Designing a minibinder against adenylosuccinate synthetase

The target is adenylosuccinate synthetase from an uncultured Dialister species, possibly a single domain of it: MRYAGYVSGIDYMAITRLDILDKLKTLKICVGYQYKGELLKEFPASLKVLAEVEPVYEEFEGWETDISGVRSYDELPVNARRYVERLSEVSGIKIGIVSVGPRRDQTIILHEMF

The starting binder has 66 residues: RKIYPLVEVEDPEILKIAKKKGIKYVLFSRDKKGNEGLLKYIHGDTAYFYPSPVSFEQIKKILENQ

Modelled complex:
Amino acid sequence: MRYAGYVSGIDYMAITRLDILDKLKTLKICVGYQYKGELLKEFPASLKVLAEVEPVYEEFEGWETDISGVRSYDELPVNARRYVERLSEVSGIKIGIVSVGPRRDQTIILHEMF
Amino acid sequence: RKIYPLVEVEDPEILKIAKKKGIKYVLFSRDKKGNEGLLKYIHGDTAYFYPSPVSFEQIKKILENQ
Repeated sequence: MRYAGYVSGIDYMAITRLDILDKLKTLKICVGYQYKGELLKEFPASLKVLAEVEPVYEEFEGWETDISGVRSYDELPVNARRYVERLSEVSGIKIGIVSVGPRRDQTIILHEMF
Repeated sequence: RKIYPLVEVEDPEILKIAKKKGIKYVLFSRDKKGNEGLLKYIHGDTAYFYPSPVSFEQIKKILENQ
């Protein structure tokens, strides 16, 4: 996908403290809702429908390594990049920032790459 | 251009449910109005992410079902 210069008016998501997930074996992203035998891809508008649905998750392998020293997106483990990219795809929101710790030098700026 | 940071939930009812269920790190990215946001939490050895905005009432139902 090509942007005409710098894209304006698009919201970006910040994924703060991705390093909190370093030790986890499994990560899950909700990709839909099962309602009375049907798979709903979008968030239900009705609270009554939502009360009866079961979330459907896509499962991801963790990266099980310390990423707090990573300073660029390409340095992230492949599993971390897959997770971040799928979050963006499922949410429809581009990732503008990924942080791997609390300090400013642990913030990776991504918005110009998309 | 907006960037939606995840911040810890401070709602007492959500925190009570999370404690009862053994759920850690309930994070919530708020929209401009503060009514809905993106939910992330850890339960056991698994991290869960809800990439569509959810309300506090929906969060309560999600966590109660854990």

All structures and binding effects described here are computed predictions, and none has been measured.

At the site, the binder's third strand pairs with a target strand: binder Ala47 and Phe49 form backbone hydrogen bonds along target Thr26, Lys28 and Cys30. The binder's following loop and second helix cover target Phe43, while its N-terminal loop runs beside target Tyr12. Each candidate applies edits to the reference, meaning the best binder so far, and is compared with it.

First, p.Ile42Trp and p.Thr46Asn are examined together. Predicted binding is diminished, and the starting design remains the reference. Binder Ile42, on the second strand, rests against target Leu21 and Leu24, and binder Thr46 against target Thr26 and Lys28. The candidate cannot be placed reliably, so crowding by the bulky tryptophan is only a possibility.

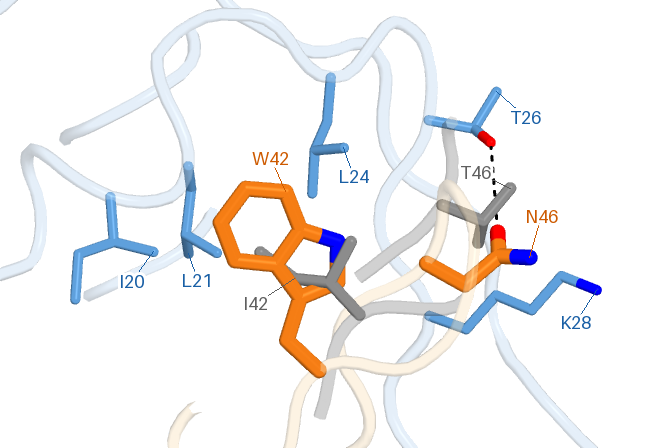
The edits p.Ile42Trp and p.Thr46Asn, with old side chains gray, new ones orange, and target residues including Leu21, Leu24, Thr26 and Lys28 blue. Each close-up shows one of several predicted models, with close polar atoms joined by dashes; some don't hold up in repeat predictions, and the text doesn't count them.

In the p.Arg1His candidate, predicted recognition of the target is better, and it becomes the reference. Arginine at the binder's N-terminus only grazes target Ile10 and Tyr12, whereas histidine settles against Tyr12. A compact ring may suit this aromatic neighbor better than a long, flexible chain does.

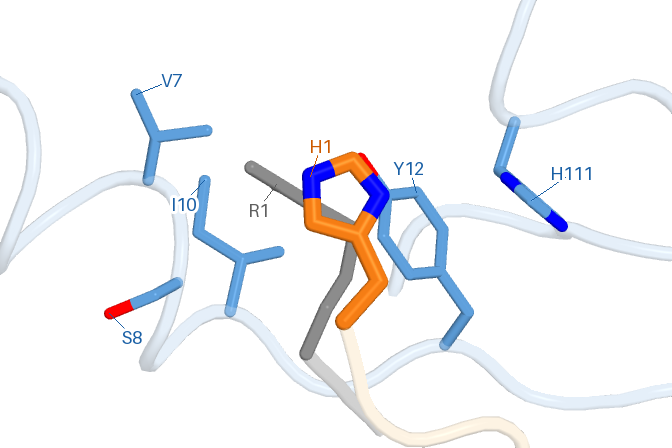
The edit p.Arg1His near target Ile10, Tyr12 and His111, with the old binder superimposed on the new pose.

Binding is evaluated for p.Arg30Tyr with p.Pro51Leu, a pair predicted to hurt it. Binder position 30, on the first strand, has no lasting target contact in either form. Binder Pro51, just past the third strand, nestles among target Ile29, Cys30, Val90 and Ser91; leucine trades Cys30 for Leu87. Although contacts appear elsewhere, losing proline's backbone constraint may cost more than they return. Neither edit is kept.

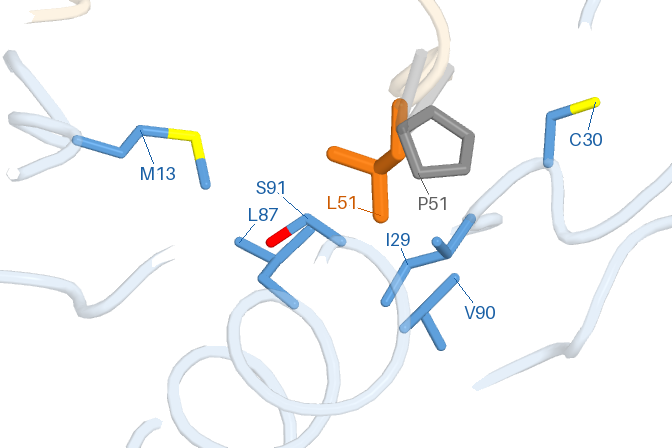
The edit p.Pro51Leu among target Ile29, Cys30, Leu87, Val90 and Ser91.

Here p.Ser52Gln is examined. Modelled binding is essentially unaffected, so the reference stands. Both residues in this binder loop touch target Phe43, and the longer glutamine adds a hydrogen bond to target Tyr33. Such a bond may merely replace one made with water, bringing little net gain.

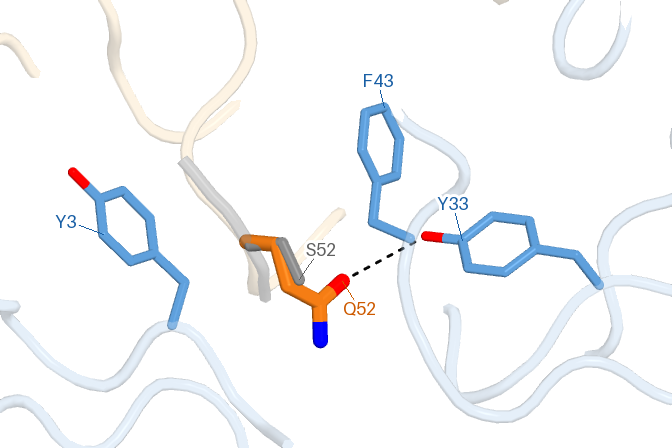
The edit p.Ser52Gln beside target Tyr3, Tyr33 and Phe43.

In the candidate combining p.Leu38Ala, p.Pro51Met, p.Ser52Thr and p.Ile62Pro, predicted recognition is far poorer, and the set is dropped. In the reference, binder Leu38 meets target Met13, binder Ile62 meets target Phe43 and Leu50, and binder Pro51 and Ser52 sit as already described. No dependable pose emerges afterward. Alanine removes nonpolar surface, methionine frees a constrained loop and proline tends to break a helix, so several causes are plausible.

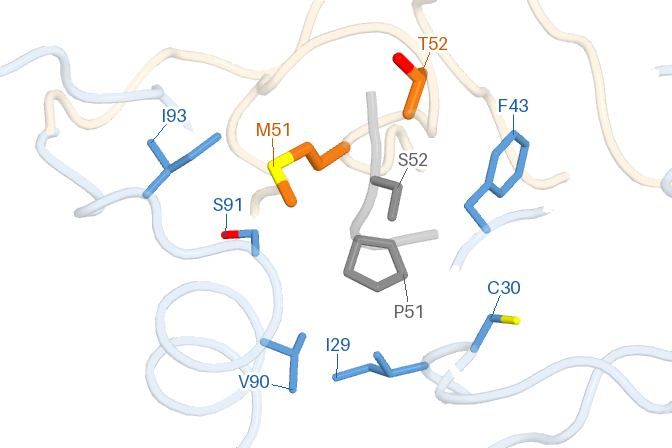
The edits p.Pro51Met and p.Ser52Thr, overlaid on the reference pose near target Cys30, Phe43 and Val90.

The pair p.Lys2Arg and p.Tyr50Ala is predicted to hurt binding greatly and is discarded. Binder Arg2 keeps the backbone bond to target Tyr12, adds another to target Ile10 and touches target Asp11. On the third strand, however, binder Tyr50 lies against target Cys30, Tyr33 and Tyr57 and hydrogen-bonds to the last, while alanine holds no stable contact. Removing that ring is the likelier cause, though the edits are not separated.

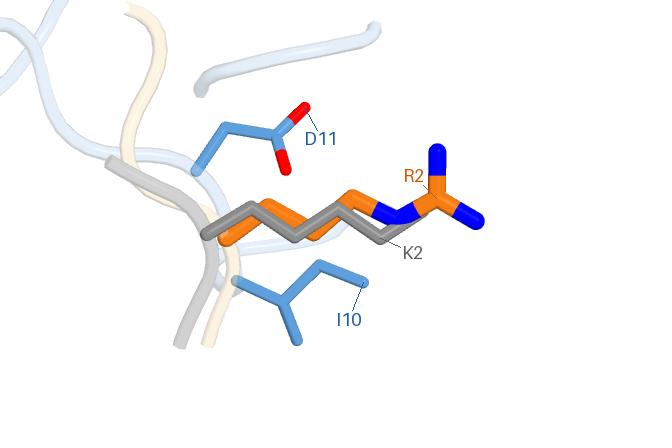
The edit p.Lys2Arg beside target Ile10 and Asp11.

Next, p.Ala47Ser, p.Tyr50Arg, p.Glu57Asp and p.Ile62Leu are examined. Computed binding is sharply diminished, leaving the reference unchanged. Before editing, binder Ala47 touches target Leu27, and binder Glu57 and Ile62 on the second helix together cover target Leu47, Phe43 and Leu50. The candidate's placement is too uncertain to read new contacts. Replacing binder Tyr50 again removes the ring beside target Tyr57, which makes it a reasonable suspect.

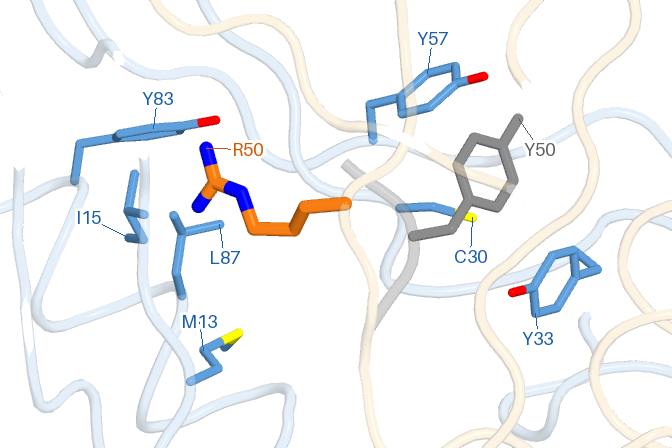
The edit p.Tyr50Arg, overlaid on the reference pose near target Cys30, Tyr33 and Tyr57.

With p.Lys2Tyr, p.Ile3Thr, p.Pro51His and p.Ser52Thr, predicted recognition is much poorer, and none is retained. Binder position 2 keeps its backbone bond, but position 3 exchanges target Tyr12, Ile97 and His111 for Ala14. Binder His51 leaves target Ile29 and bonds to the backbone of target Cys30 and Val90, while position 52 moves from target Phe43 to Glu42. New hydrogen bonds, here and elsewhere, apparently fail to repay the lost nonpolar fit.

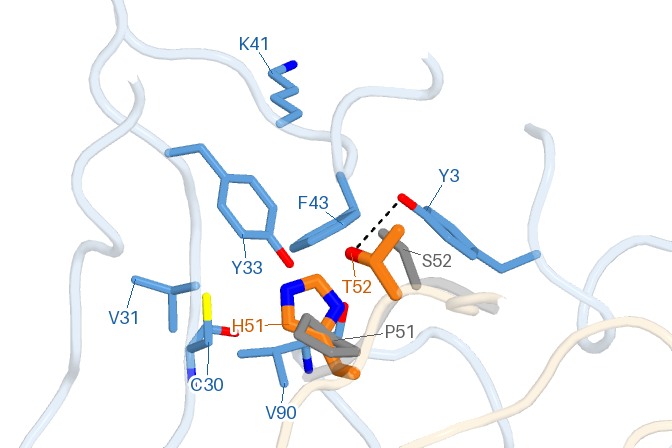
The edits p.Pro51His and p.Ser52Thr near target Cys30, Val31, Phe43 and Val90.

Binding is evaluated for p.Gln66Leu, which is predicted to hurt it and is set aside. The binder's terminal glutamine only brushes target Tyr57, and leucine finds no consistent partner. These contacts do not explain the result.

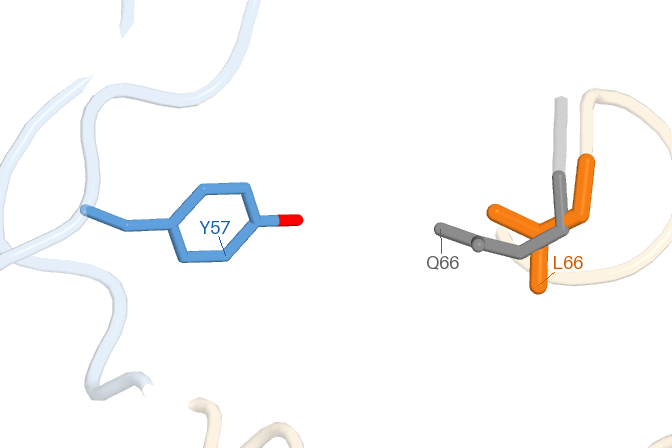
The edit p.Gln66Leu with target Tyr57.

Now p.Lys2Asn, p.Tyr25Arg, p.Ser52Gln and p.Gln58Glu are examined. Predicted binding is enhanced, and all four enter the reference. Binder Asn2 preserves the backbone bond to target Tyr12. On the first strand, binder Arg25 reaches target Ile20, where tyrosine had no regular contact. Binder Gln52 again bonds to target Tyr33, though alone it made little difference. Binder Glu58 lies against target Phe43, Leu47 and Leu50, as the similarly shaped glutamine did. Arginine's long aliphatic stem may help, but no single edit can claim the gain.

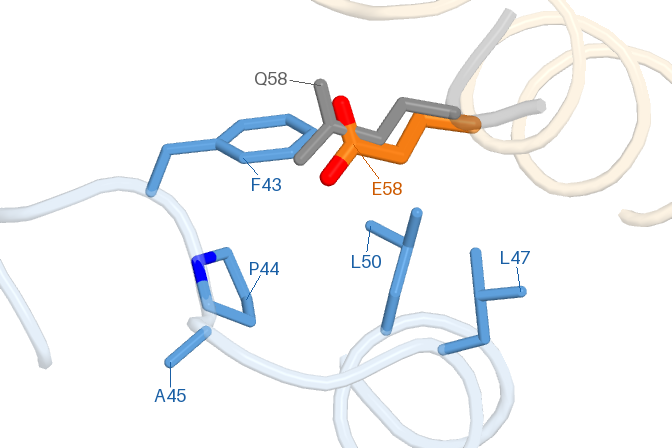
The edit p.Gln58Glu among target Phe43, Leu47 and Leu50.

In the p.Leu38Glu and p.Gln52Glu candidate, modelled recognition is far poorer, and the reference holds. Binder Leu38, on the second strand, had met target Met13, and binder Gln52 target Tyr33 and Phe43. The new complex has no trustworthy arrangement. Both edits put charge near nonpolar side chains, where stripping water from a carboxylate would probably be costly.

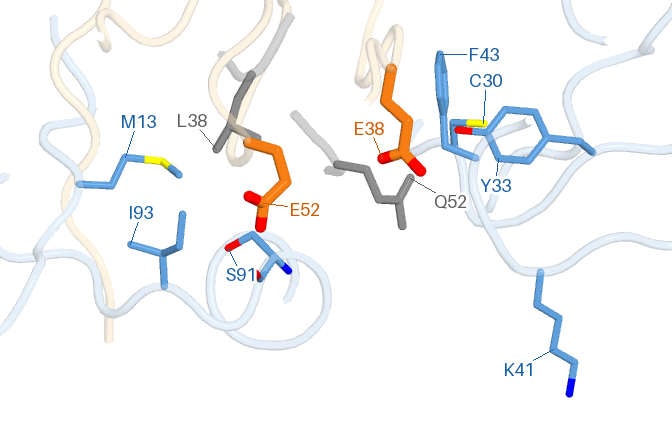
The edits p.Gln52Glu and p.Leu38Glu, overlaid on the reference pose near target Met13, Tyr33 and Phe43.

Together, p.Leu38Met, p.Ala47Gln, p.Glu58Gln and p.Lys61Tyr are predicted to hurt binding and are not adopted. Binder Met38 adds target Ile93, and binder Gln47 reaches target Leu21 and bonds to target Tyr83. On the helix, binder Gln58 and Tyr61 bond to the target backbone, but both leave target Leu47. Binder Pro51 also loses target Cys30, and bonds to target Thr16 and Tyr33 disappear. The local gains may come at the expense of the wider fit.

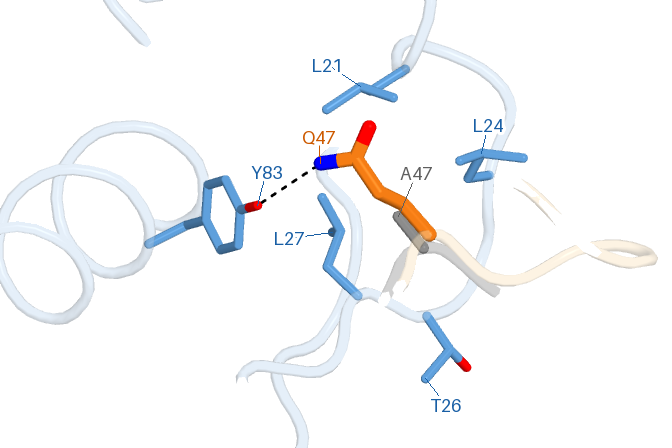
The edit p.Ala47Gln near target Leu21, Leu27 and Tyr83.

Here p.Pro51Ser is examined alone. Predicted binding is greatly diminished, so proline stays. Serine hydrogen-bonds to the backbone of target Cys30 and still touches target Val90 and Ser91, but gives up target Ile29; binder Gln52 also loses its bond to target Tyr33. This isolates the position and suggests that proline's rigid, nonpolar ring matters, consistent with the poorer candidates carrying leucine, methionine or histidine there.

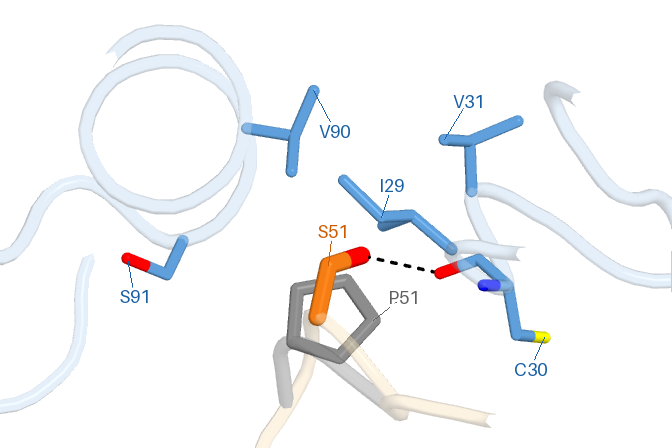
The edit p.Pro51Ser among target Ile29, Cys30, Val90 and Ser91.

In the p.Glu36Lys and p.Phe49Ile candidate, predicted recognition is far better, making it the reference. Binder position 36, in a loop, has no sustained target contact either way. Binder Ile49 retains the backbone bonds to target Lys28 and Cys30 and the contact with target Ile29, but meets target Leu27 and Tyr83 in place of Leu87. Binder Asp45 also comes against target Lys25. Beta-branched isoleucine favors strands and may fit this hydrophobic patch more neatly, although the charge reversal at position 36 could contribute.

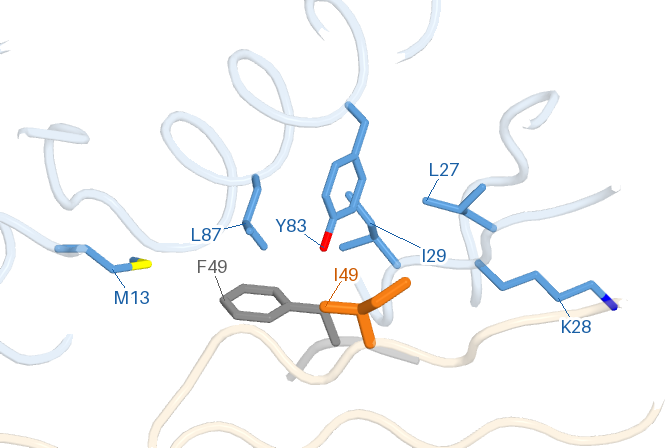
The edit p.Phe49Ile among target Leu27, Ile29, Tyr83 and Leu87.

Binding is evaluated for p.Val54Tyr with p.Asn65Tyr, which are predicted to hurt it severely and are dropped. Binder loop position 54 still touches target Phe43, but helix position 65 loses its hydrogen bond to the backbone of target Ala51 and finds no replacement. The binder shifts, and its Ile62 leaves target Leu50. The larger rings may prevent the helix from seating as before.

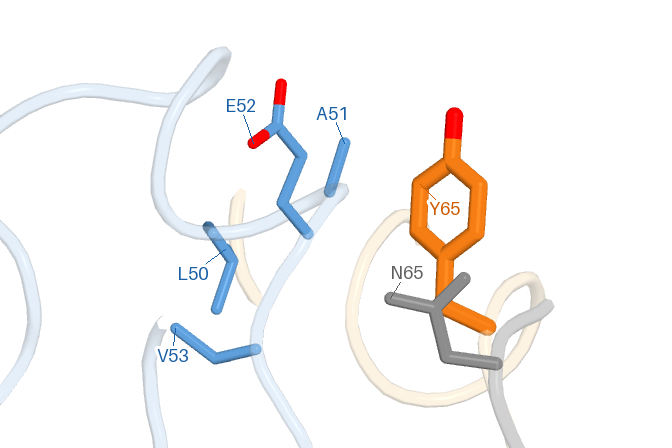
The edit p.Asn65Tyr near target Leu50, Ala51, Glu52 and Val53.

Next, p.Ile42Phe, p.Thr46Tyr, p.Gln52Val and p.Glu57Leu are examined. Computed binding is strongly diminished, and the reference remains. Binder Phe42 extends from target Leu24 to Ile20 and Leu21, binder Val52 sits more fully against target Phe43, and binder positions 46 and 57 keep their partners. Yet the binder moves, and its Asp45 loses backbone bonds to target Lys25 and Thr26. Added bulk on both sides of that turn may pry the strand pairing open.

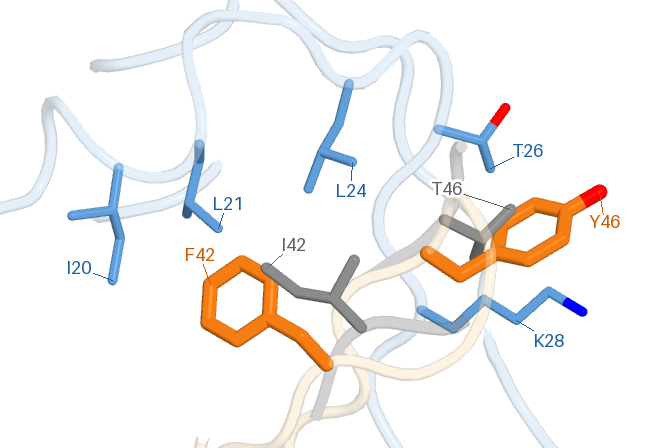
The edits p.Thr46Tyr and p.Ile42Phe near target Ile20, Leu21, Leu24, Thr26 and Lys28.

With p.Ala47Leu and p.Glu58Pro, predicted recognition is poorer, and neither is carried forward. Binder Leu47 keeps its backbone bonds and adds target Leu21, Leu27 and Tyr83, while binder Pro58 keeps glutamate's partners. The pose changes, separating binder Ile49 from target Leu27 and binder Ile62 from target Leu50. Leucine may compete with its strand neighbor for room, or proline may distort the helix.

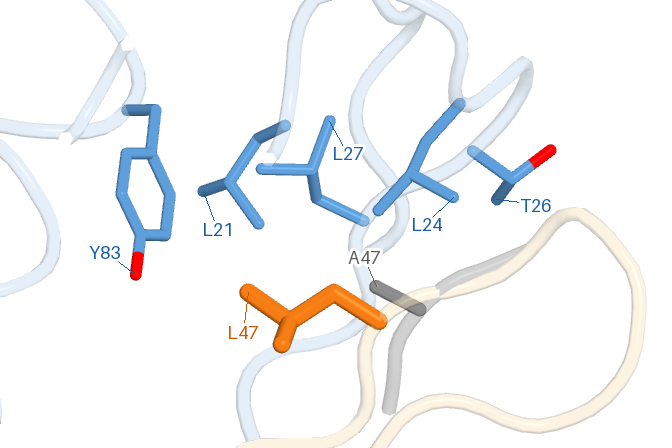
The edit p.Ala47Leu near target Leu21, Leu27 and Tyr83.

Binding is evaluated for p.Glu58Ile, which is predicted to hurt it, so glutamate stays. Both side chains meet target Phe43, Leu47 and Leu50. Despite some new contacts elsewhere, binder Ile3, Ile49 and Ile62 lose target Ile97, Ile29 and Leu50, respectively. Branching close to the helix backbone may unsettle the fit, even beside a nonpolar patch.

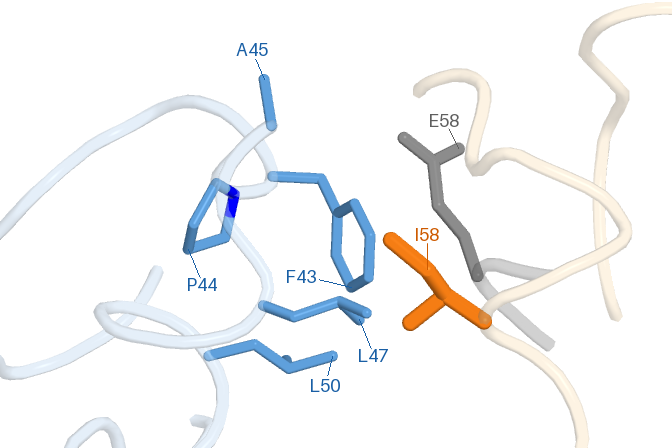
The edit p.Glu58Ile among target Phe43, Leu47 and Leu50.

The best design overall carries p.Arg1His, p.Lys2Asn, p.Tyr25Arg, p.Glu36Lys, p.Phe49Ile, p.Ser52Gln and p.Gln58Glu. It is predicted to bind far better than the start, and its interface is modelled with confidence.

Its sequence is: HNIYPLVEVEDPEILKIAKKKGIKRVLFSRDKKGNKGLLKYIHGDTAYIYPQPVSFEEIKKILENQ

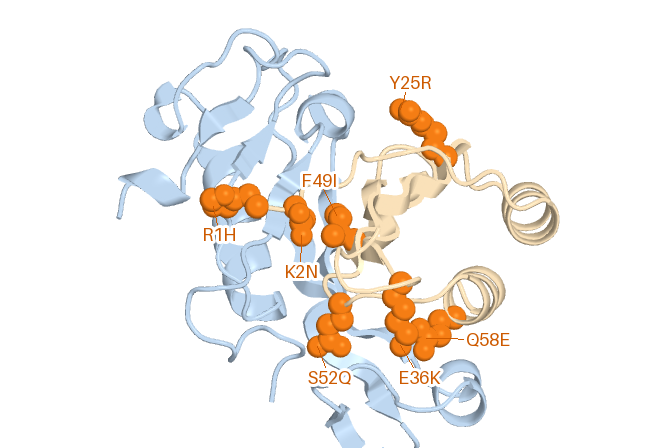
The whole final complex, with the target pale blue, the binder pale orange and side chains that differ from the start as orange spheres.

The predictions favor a binder that extends the target's sheet, with binder positions 45, 47 and 49 bonding to the target backbone between Lys25 and Cys30. Along this stretch they favor a small alanine at 47, a branched hydrophobic isoleucine at 49, a tyrosine at 50 against target Tyr57, and a rigid proline at 51. Of these, only the proline is tested alone; the rest are inferred from combined edits.

On the flanks, they favor histidine over arginine at binder position 1, and an intact second helix whose Glu58 and Ile62 cover target Phe43 and Leu50 and whose Asn65 bonds to the target backbone. They disfavor candidates with bulky aromatics at binder positions 42, 46, 54 or 65, proline in that helix, or a small or charged replacement for binder Leu38. Extra contacts are a poor guide by themselves, since candidates that gain them while disturbing the strand pairing or established nonpolar packing tend to have weaker predicted binding.